Client: The target is a bacterial single-strand binding protein family protein, with the sequence: MIKLEGTVINTFRVDGGTNKKGEEYEARDKVQLLGSLELPNGQVKNELIDLTVEDSRIYDAFKNQLISISCGAMSVGRNVIFYVRKGAKPVLADPL

The starting minibinder is: GVTINAKDMSFDELADALKKAVDDGYDIIIVDYGDKNSDDYIMDVPYAFYKAVGPVDPDDFKIN

Consultant: All structures and mutation effects discussed here come from computational prediction, not measurement.

Client: What happens when the binder takes Ile29 to Thr, Asp44 to His, Val45 to Ala and Val56 to Asn?

Consultant: Predicted binding is sharply reduced, and the variant has no reliable placement. In the parent, here the starting design, Ile29 and Val45 lie against target Met74, while Asp44 forms a salt bridge with target Lys21. Weakening both hydrophobic packing and charge pairing may explain the loss.

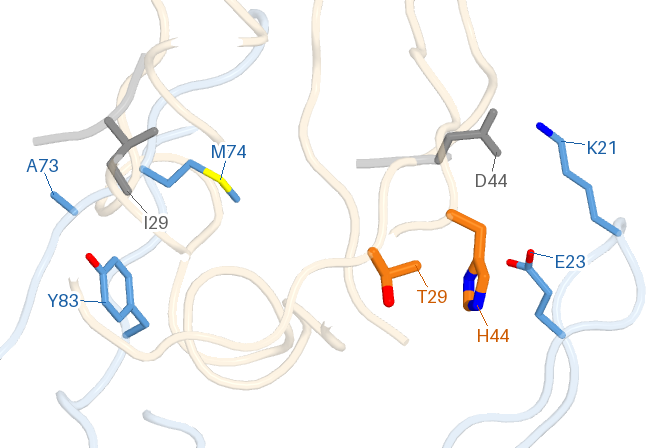
Ile29 to Thr and Asp44 to His, overlaid on the parent's pose near target Lys21 and Met74, with old side chains gray, new ones orange and target residues blue. Throughout, dashed lines are the polar contacts of just the one model drawn; some don't hold up in repeat predictions, and the text doesn't count them.

Client: What about Phe11 to Tyr, Val31 to Lys, Asp40 to Glu and Ile42 to Ala?

Consultant: These are expected to hurt badly, again leaving no dependable pose. The parent's Val31 pairs its backbone with target Ser75 and nestles against target Met74 and Val76. A charged lysine probably suits that greasy patch poorly, though the other mutations may contribute.

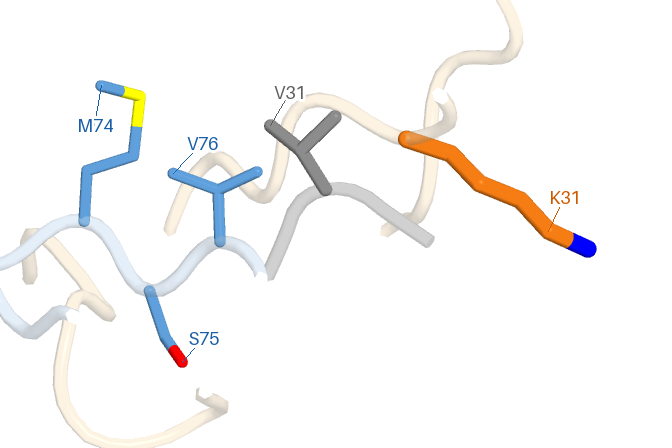
Val31 to Lys, overlaid on the parent's pose beside target Met74, Ser75 and Val76.

Client: And Tyr26 to Trp, Ile42 to Trp, Pro46 to Leu and Lys62 to Asn?

Consultant: Predicted binding is improved, so this becomes the parent. Ile42 only grazed target Val76, whereas Trp42 rests on both Val76 and Asn79, and Leu46 newly reaches target Ile81. Trp26 keeps a backbone hydrogen bond to target Arg85, and Asn62 makes no lasting contact. The pose shifts, and added hydrophobic coverage plausibly outweighs two lost salt bridges to target Lys30.

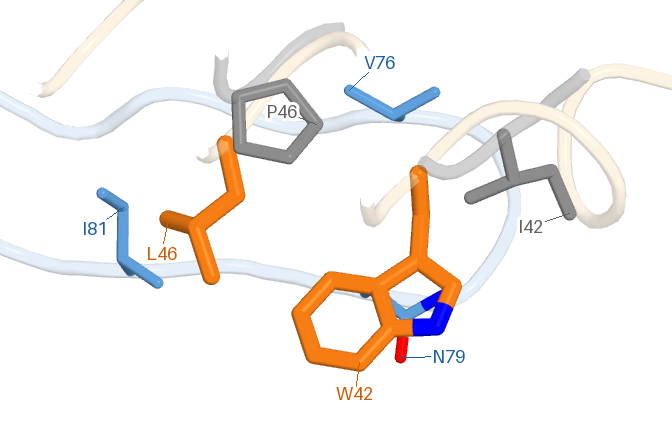
Ile42 to Trp and Pro46 to Leu, with target Val76, Asn79 and Ile81.

Client: How do Phe11 to Tyr, Ser38 to Val, Asp44 to Ala and Val45 to Pro fare?

Consultant: They underperform heavily in silico. Val38 gains packing against target Val76 and Gly77, but Tyr11 leaves target Glu23, Ala44 gives up the bridge to target Lys21, and Pro45 loses target Met74. Proline also lacks the backbone hydrogen a helix needs, so it may distort this one.

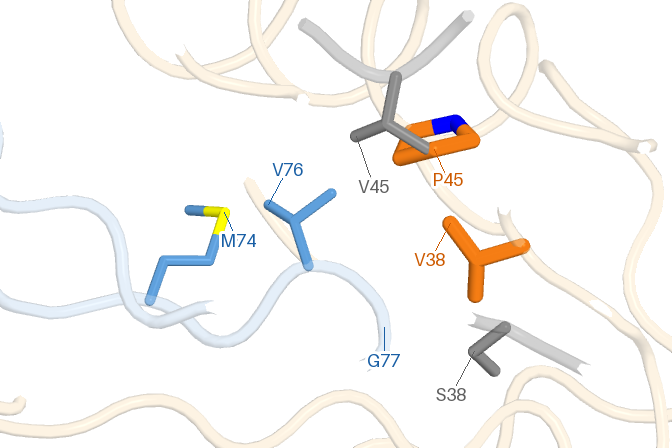
Val45 to Pro and Ser38 to Val, with target Met74, Val76 and Gly77.

Client: What does Pro55 to Leu do alone?

Consultant: It is expected to help, and is carried forward. Pro55 lay against target Arg28; in a shifted pose, Leu55 meets target Val53, Glu54 and Lys86, and binder Trp42 gains target Met74. Leucine's reach and freer backbone may let this loop settle better.

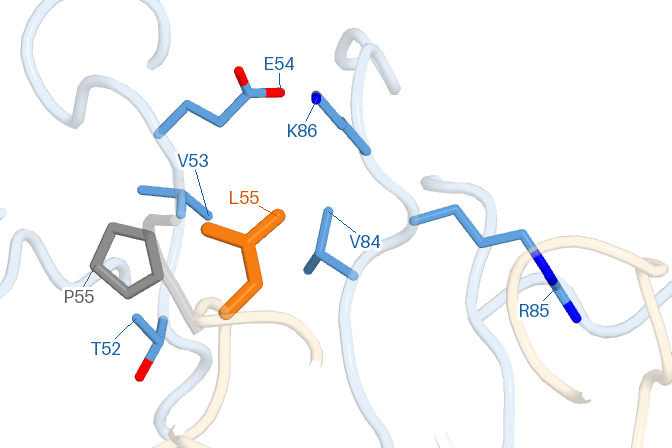
Pro55 to Leu, with the old binder overlaid on the new pose near target Val53, Glu54 and Lys86.

Client: Suppose we make Ile29 to Arg, Val31 to Thr, Leu46 to Ile and Phe49 to Leu?

Consultant: Predicted binding falls steeply, with no trustworthy arrangement of the complex. In the parent, Ile29 and Val31 pair with the target's strand and cover its Met74 and Val76, while Phe49 spans target Met74, Ile81 and Tyr83. Adding polarity and removing a ring probably undermines this hydrophobic core.

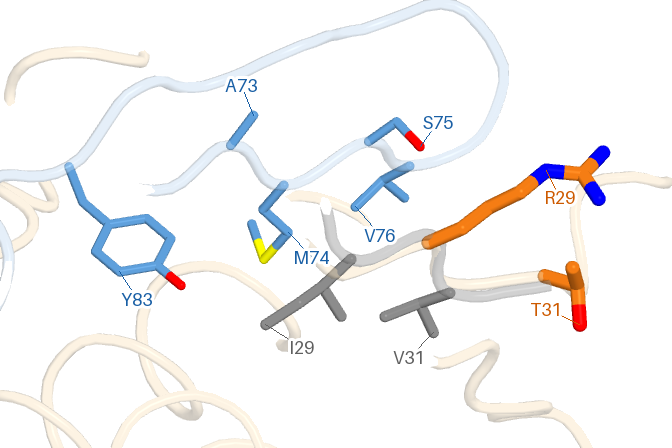
Ile29 to Arg and Val31 to Thr, with target Ala73, Met74, Ser75 and Val76.

Client: What about Val22 to Arg with Trp42 to Ile?

Consultant: The pair underperforms the parent in silico. Arg22 keeps target Tyr83 and adds contact with target Lys86 and a hydrogen bond to the backbone of target Val84. Ile42, however, loses target Met74 and Ile81. The smaller side chain is a plausible cause, but it is not tested alone.

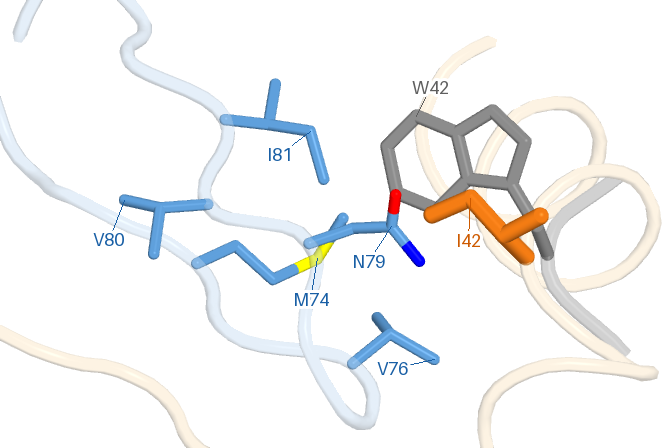
Trp42 to Ile, with target Met74, Val76, Asn79 and Ile81.

Client: And Asp44 to Lys with Leu55 to Ile?

Consultant: Expect these to hurt predicted binding considerably. Lys44 loses the salt bridge to target Lys21 and could repel it. Ile55, branched closer to the backbone, trades target Lys86 for Thr52. Either mutation could be responsible.

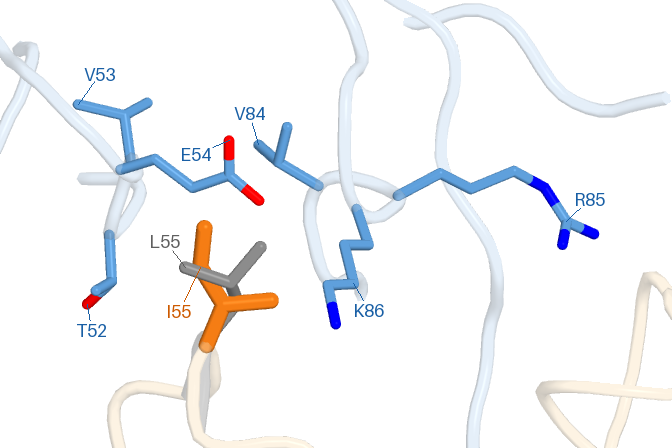
Leu55 to Ile, with target Thr52, Val53, Glu54 and Lys86.

Client: How does Val31 to Phe fare by itself?

Consultant: Predicted binding is greatly reduced. Phe31 touches target Met74 but loses valine's packing on target Val76 and its backbone pairing with target Ser75. Binder Asp39 also lets go of target Arg78. The ring seems too bulky for the strands to stay close.

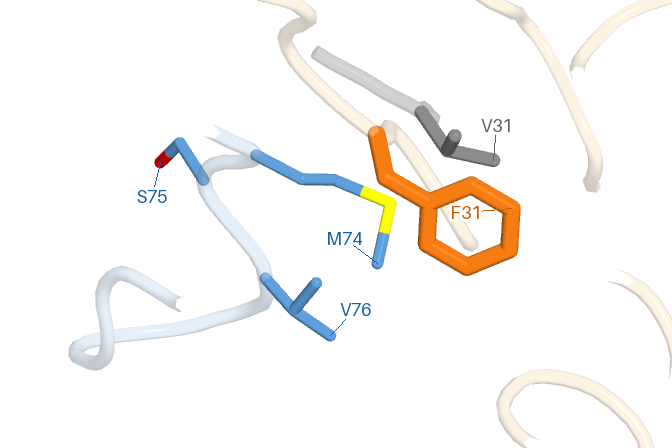
Val31 to Phe, with target Met74, Ser75 and Val76.

Client: What follows from Tyr50 to His, Asp57 to Glu, Pro58 to Leu and Ile63 to Asn?

Consultant: Together they are expected to hurt. His50 only brushes target Tyr25 and drops tyrosine's hydrogen bond to the backbone of target Glu26. Glu57 keeps a salt bridge to target Lys30 but loses the one to Arg28. Leu58 adds packing on that arginine, apparently too little to compensate, and position 63 stays off the interface.

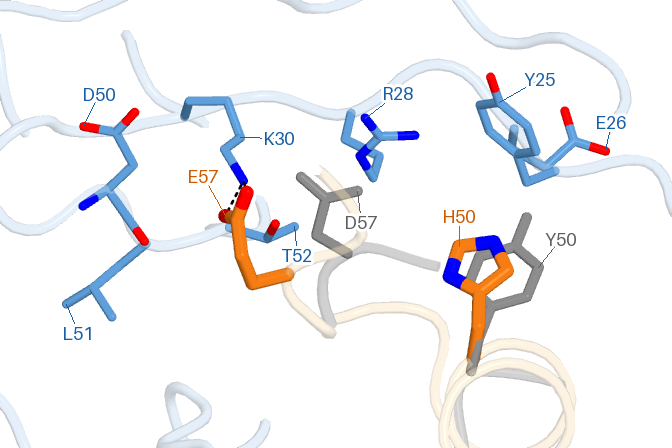
Asp57 to Glu and Tyr50 to His, with target Tyr25, Glu26, Arg28 and Lys30.

Client: And Val53 to Thr with Asp59 to Ser?

Consultant: This variant outperforms the parent in silico and replaces it. The mutated residues' contacts do not explain why: position 53 has no stable target contact either way, and Ser59 sits against target Tyr25 as aspartate did. The benefit may be indirect, since binder Asp57 gains a backbone hydrogen bond to target Thr52 and Leu55 moves onto target Tyr83.

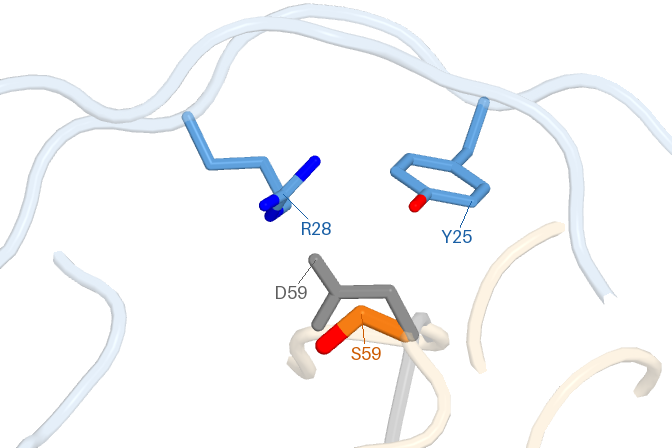
Asp59 to Ser, with target Tyr25 and Arg28.

Client: What about Trp42 to Ile, Thr53 to Val, Leu55 to Pro and Ser59 to Asp?

Consultant: Predicted binding drops a long way with these returns to starting residues. Ile42 loses target Met74, Val80 and Ile81, Pro55 loses target Tyr83 and Lys86, and Asp59 leaves target Tyr25. The result fits the earlier gains, without apportioning them.

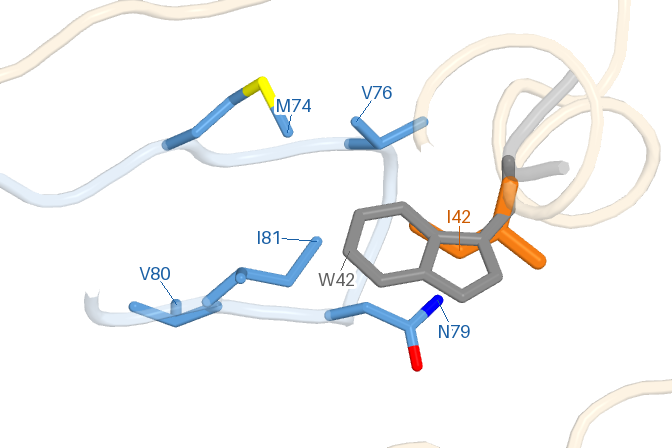
Trp42 to Ile, with target Met74, Val76, Val80 and Ile81.

Client: What does Val31 to Ala do?

Consultant: It underperforms by a wide margin in silico. Ala31 holds none of valine's contacts with target Met74, Ser75 and Val76. The strand appears to slip, with binder Ile28 pairing with target Ala73 in place of Asp27 and Ile29. Since phenylalanine also fares poorly, this site probably needs a closely matched size.

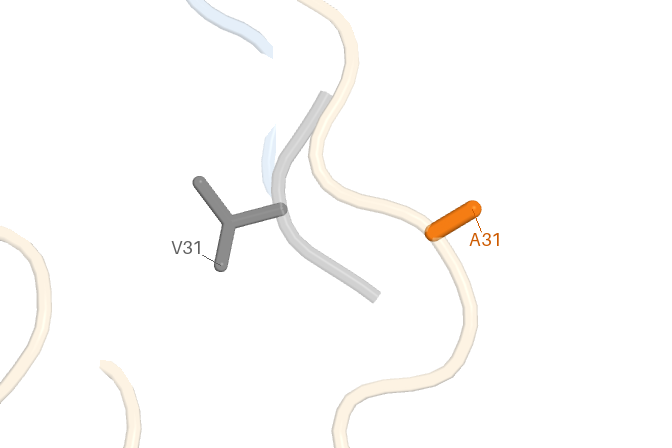
Val31 to Ala, with the old binder overlaid on the new pose and no target residue near enough to draw.

Client: How about Asp27 to Met with Asp57 to Glu?

Consultant: They are expected to hurt substantially. Met27 keeps its backbone pairing with target Ala73 and adds packing on target Met1. Glu57 retains both salt bridges but loses its packing on target Arg28 and its backbone bond to target Thr52. These modest changes do not fully explain so large a drop.

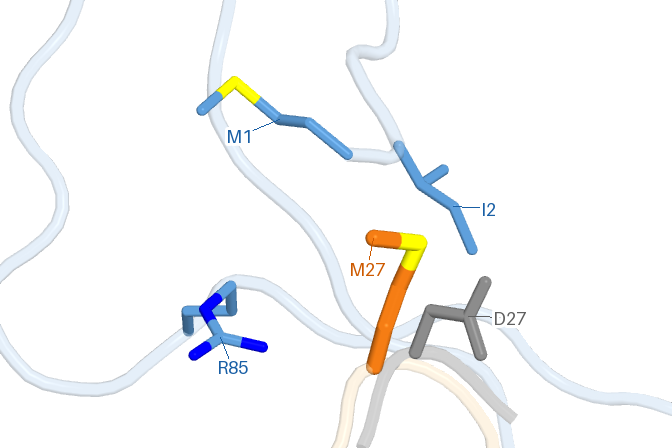
Asp27 to Met, with target Met1, Ile2 and Arg85.

Client: And Ser59 to Val?

Consultant: Predicted binding is essentially unchanged, so the parent keeps serine. Valine lies against target Tyr25 just as serine does, suggesting that extra hydrophobicity buys little here.

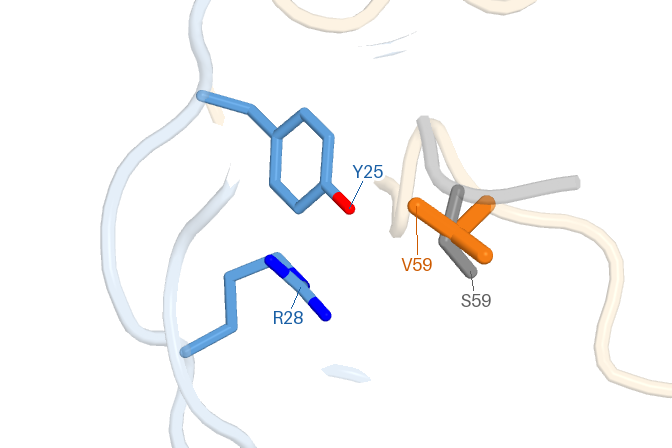
Ser59 to Val, with target Tyr25 and Arg28.

Client: What happens with Trp26 to Phe, Asp27 to Leu, Tyr33 to Gln and Asp60 to Leu?

Consultant: Predicted binding is much reduced. Phe26 swaps a backbone bond to target Arg85 for packing on target Met1 and Ile2, Leu27 scarcely reaches target Ala73, Gln33 loses a faint contact with target Val76, and Leu60 moves from target Lys20 to Ile81. In the shifted pose, binder Ile29 and Val31 lose their strand pairing, which the new packing apparently cannot replace.

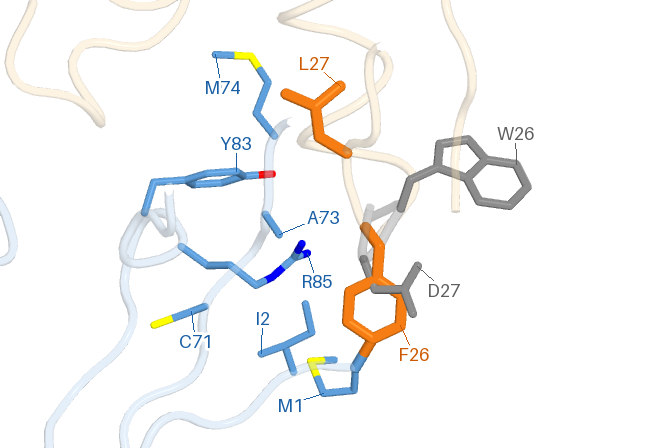
Trp26 to Phe and Asp27 to Leu, with target Met1, Ile2, Ala73 and Arg85.

Client: Which design is best overall?

Consultant: The one carrying Tyr26 to Trp, Ile42 to Trp, Pro46 to Leu, Val53 to Thr, Pro55 to Leu, Asp59 to Ser and Lys62 to Asn. It far outperforms the start in silico, with a confidently modelled interface: GVTINAKDMSFDELADALKKAVDDGWDIIIVDYGDKNSDDYWMDVLYAFYKATGLVDPSDFNIN

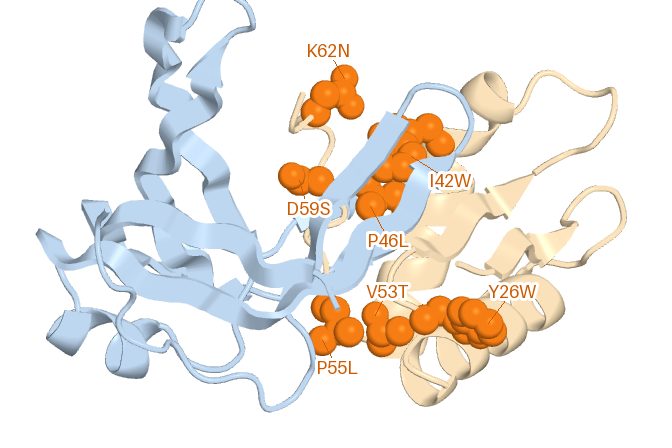
The final complex, with the target pale blue, the binder pale orange and side chains differing from the start as orange spheres.

Client: So what does this target want from a binder?

Consultant: The predictions favor a strand that pairs with target Ala73 and Ser75 through binder Asp27, Ile29 and Val31, with valine's size at 31 the clearest requirement. Around it, they favor hydrophobic cover for target Met74, Val76, Ile81 and Tyr83, supplied by the binder's large Trp42, compact Val45 and aromatic Phe49. Leucine outperforms proline at binder position 55, while 59 accepts serine or valine.

At the edges, the best design places Tyr50 against target Tyr25, and pairs Asp39 with target Arg78, Asp44 with target Lys21, and Asp57 with target Arg28 and Lys30. The predictions argue against shrinking or enlarging Val31. Less certainly, since these mutations come in groups, they disfavor polar side chains at 29 and 31, a smaller residue at 42, proline at 45, and replacing the aspartates at 27, 44 and 57.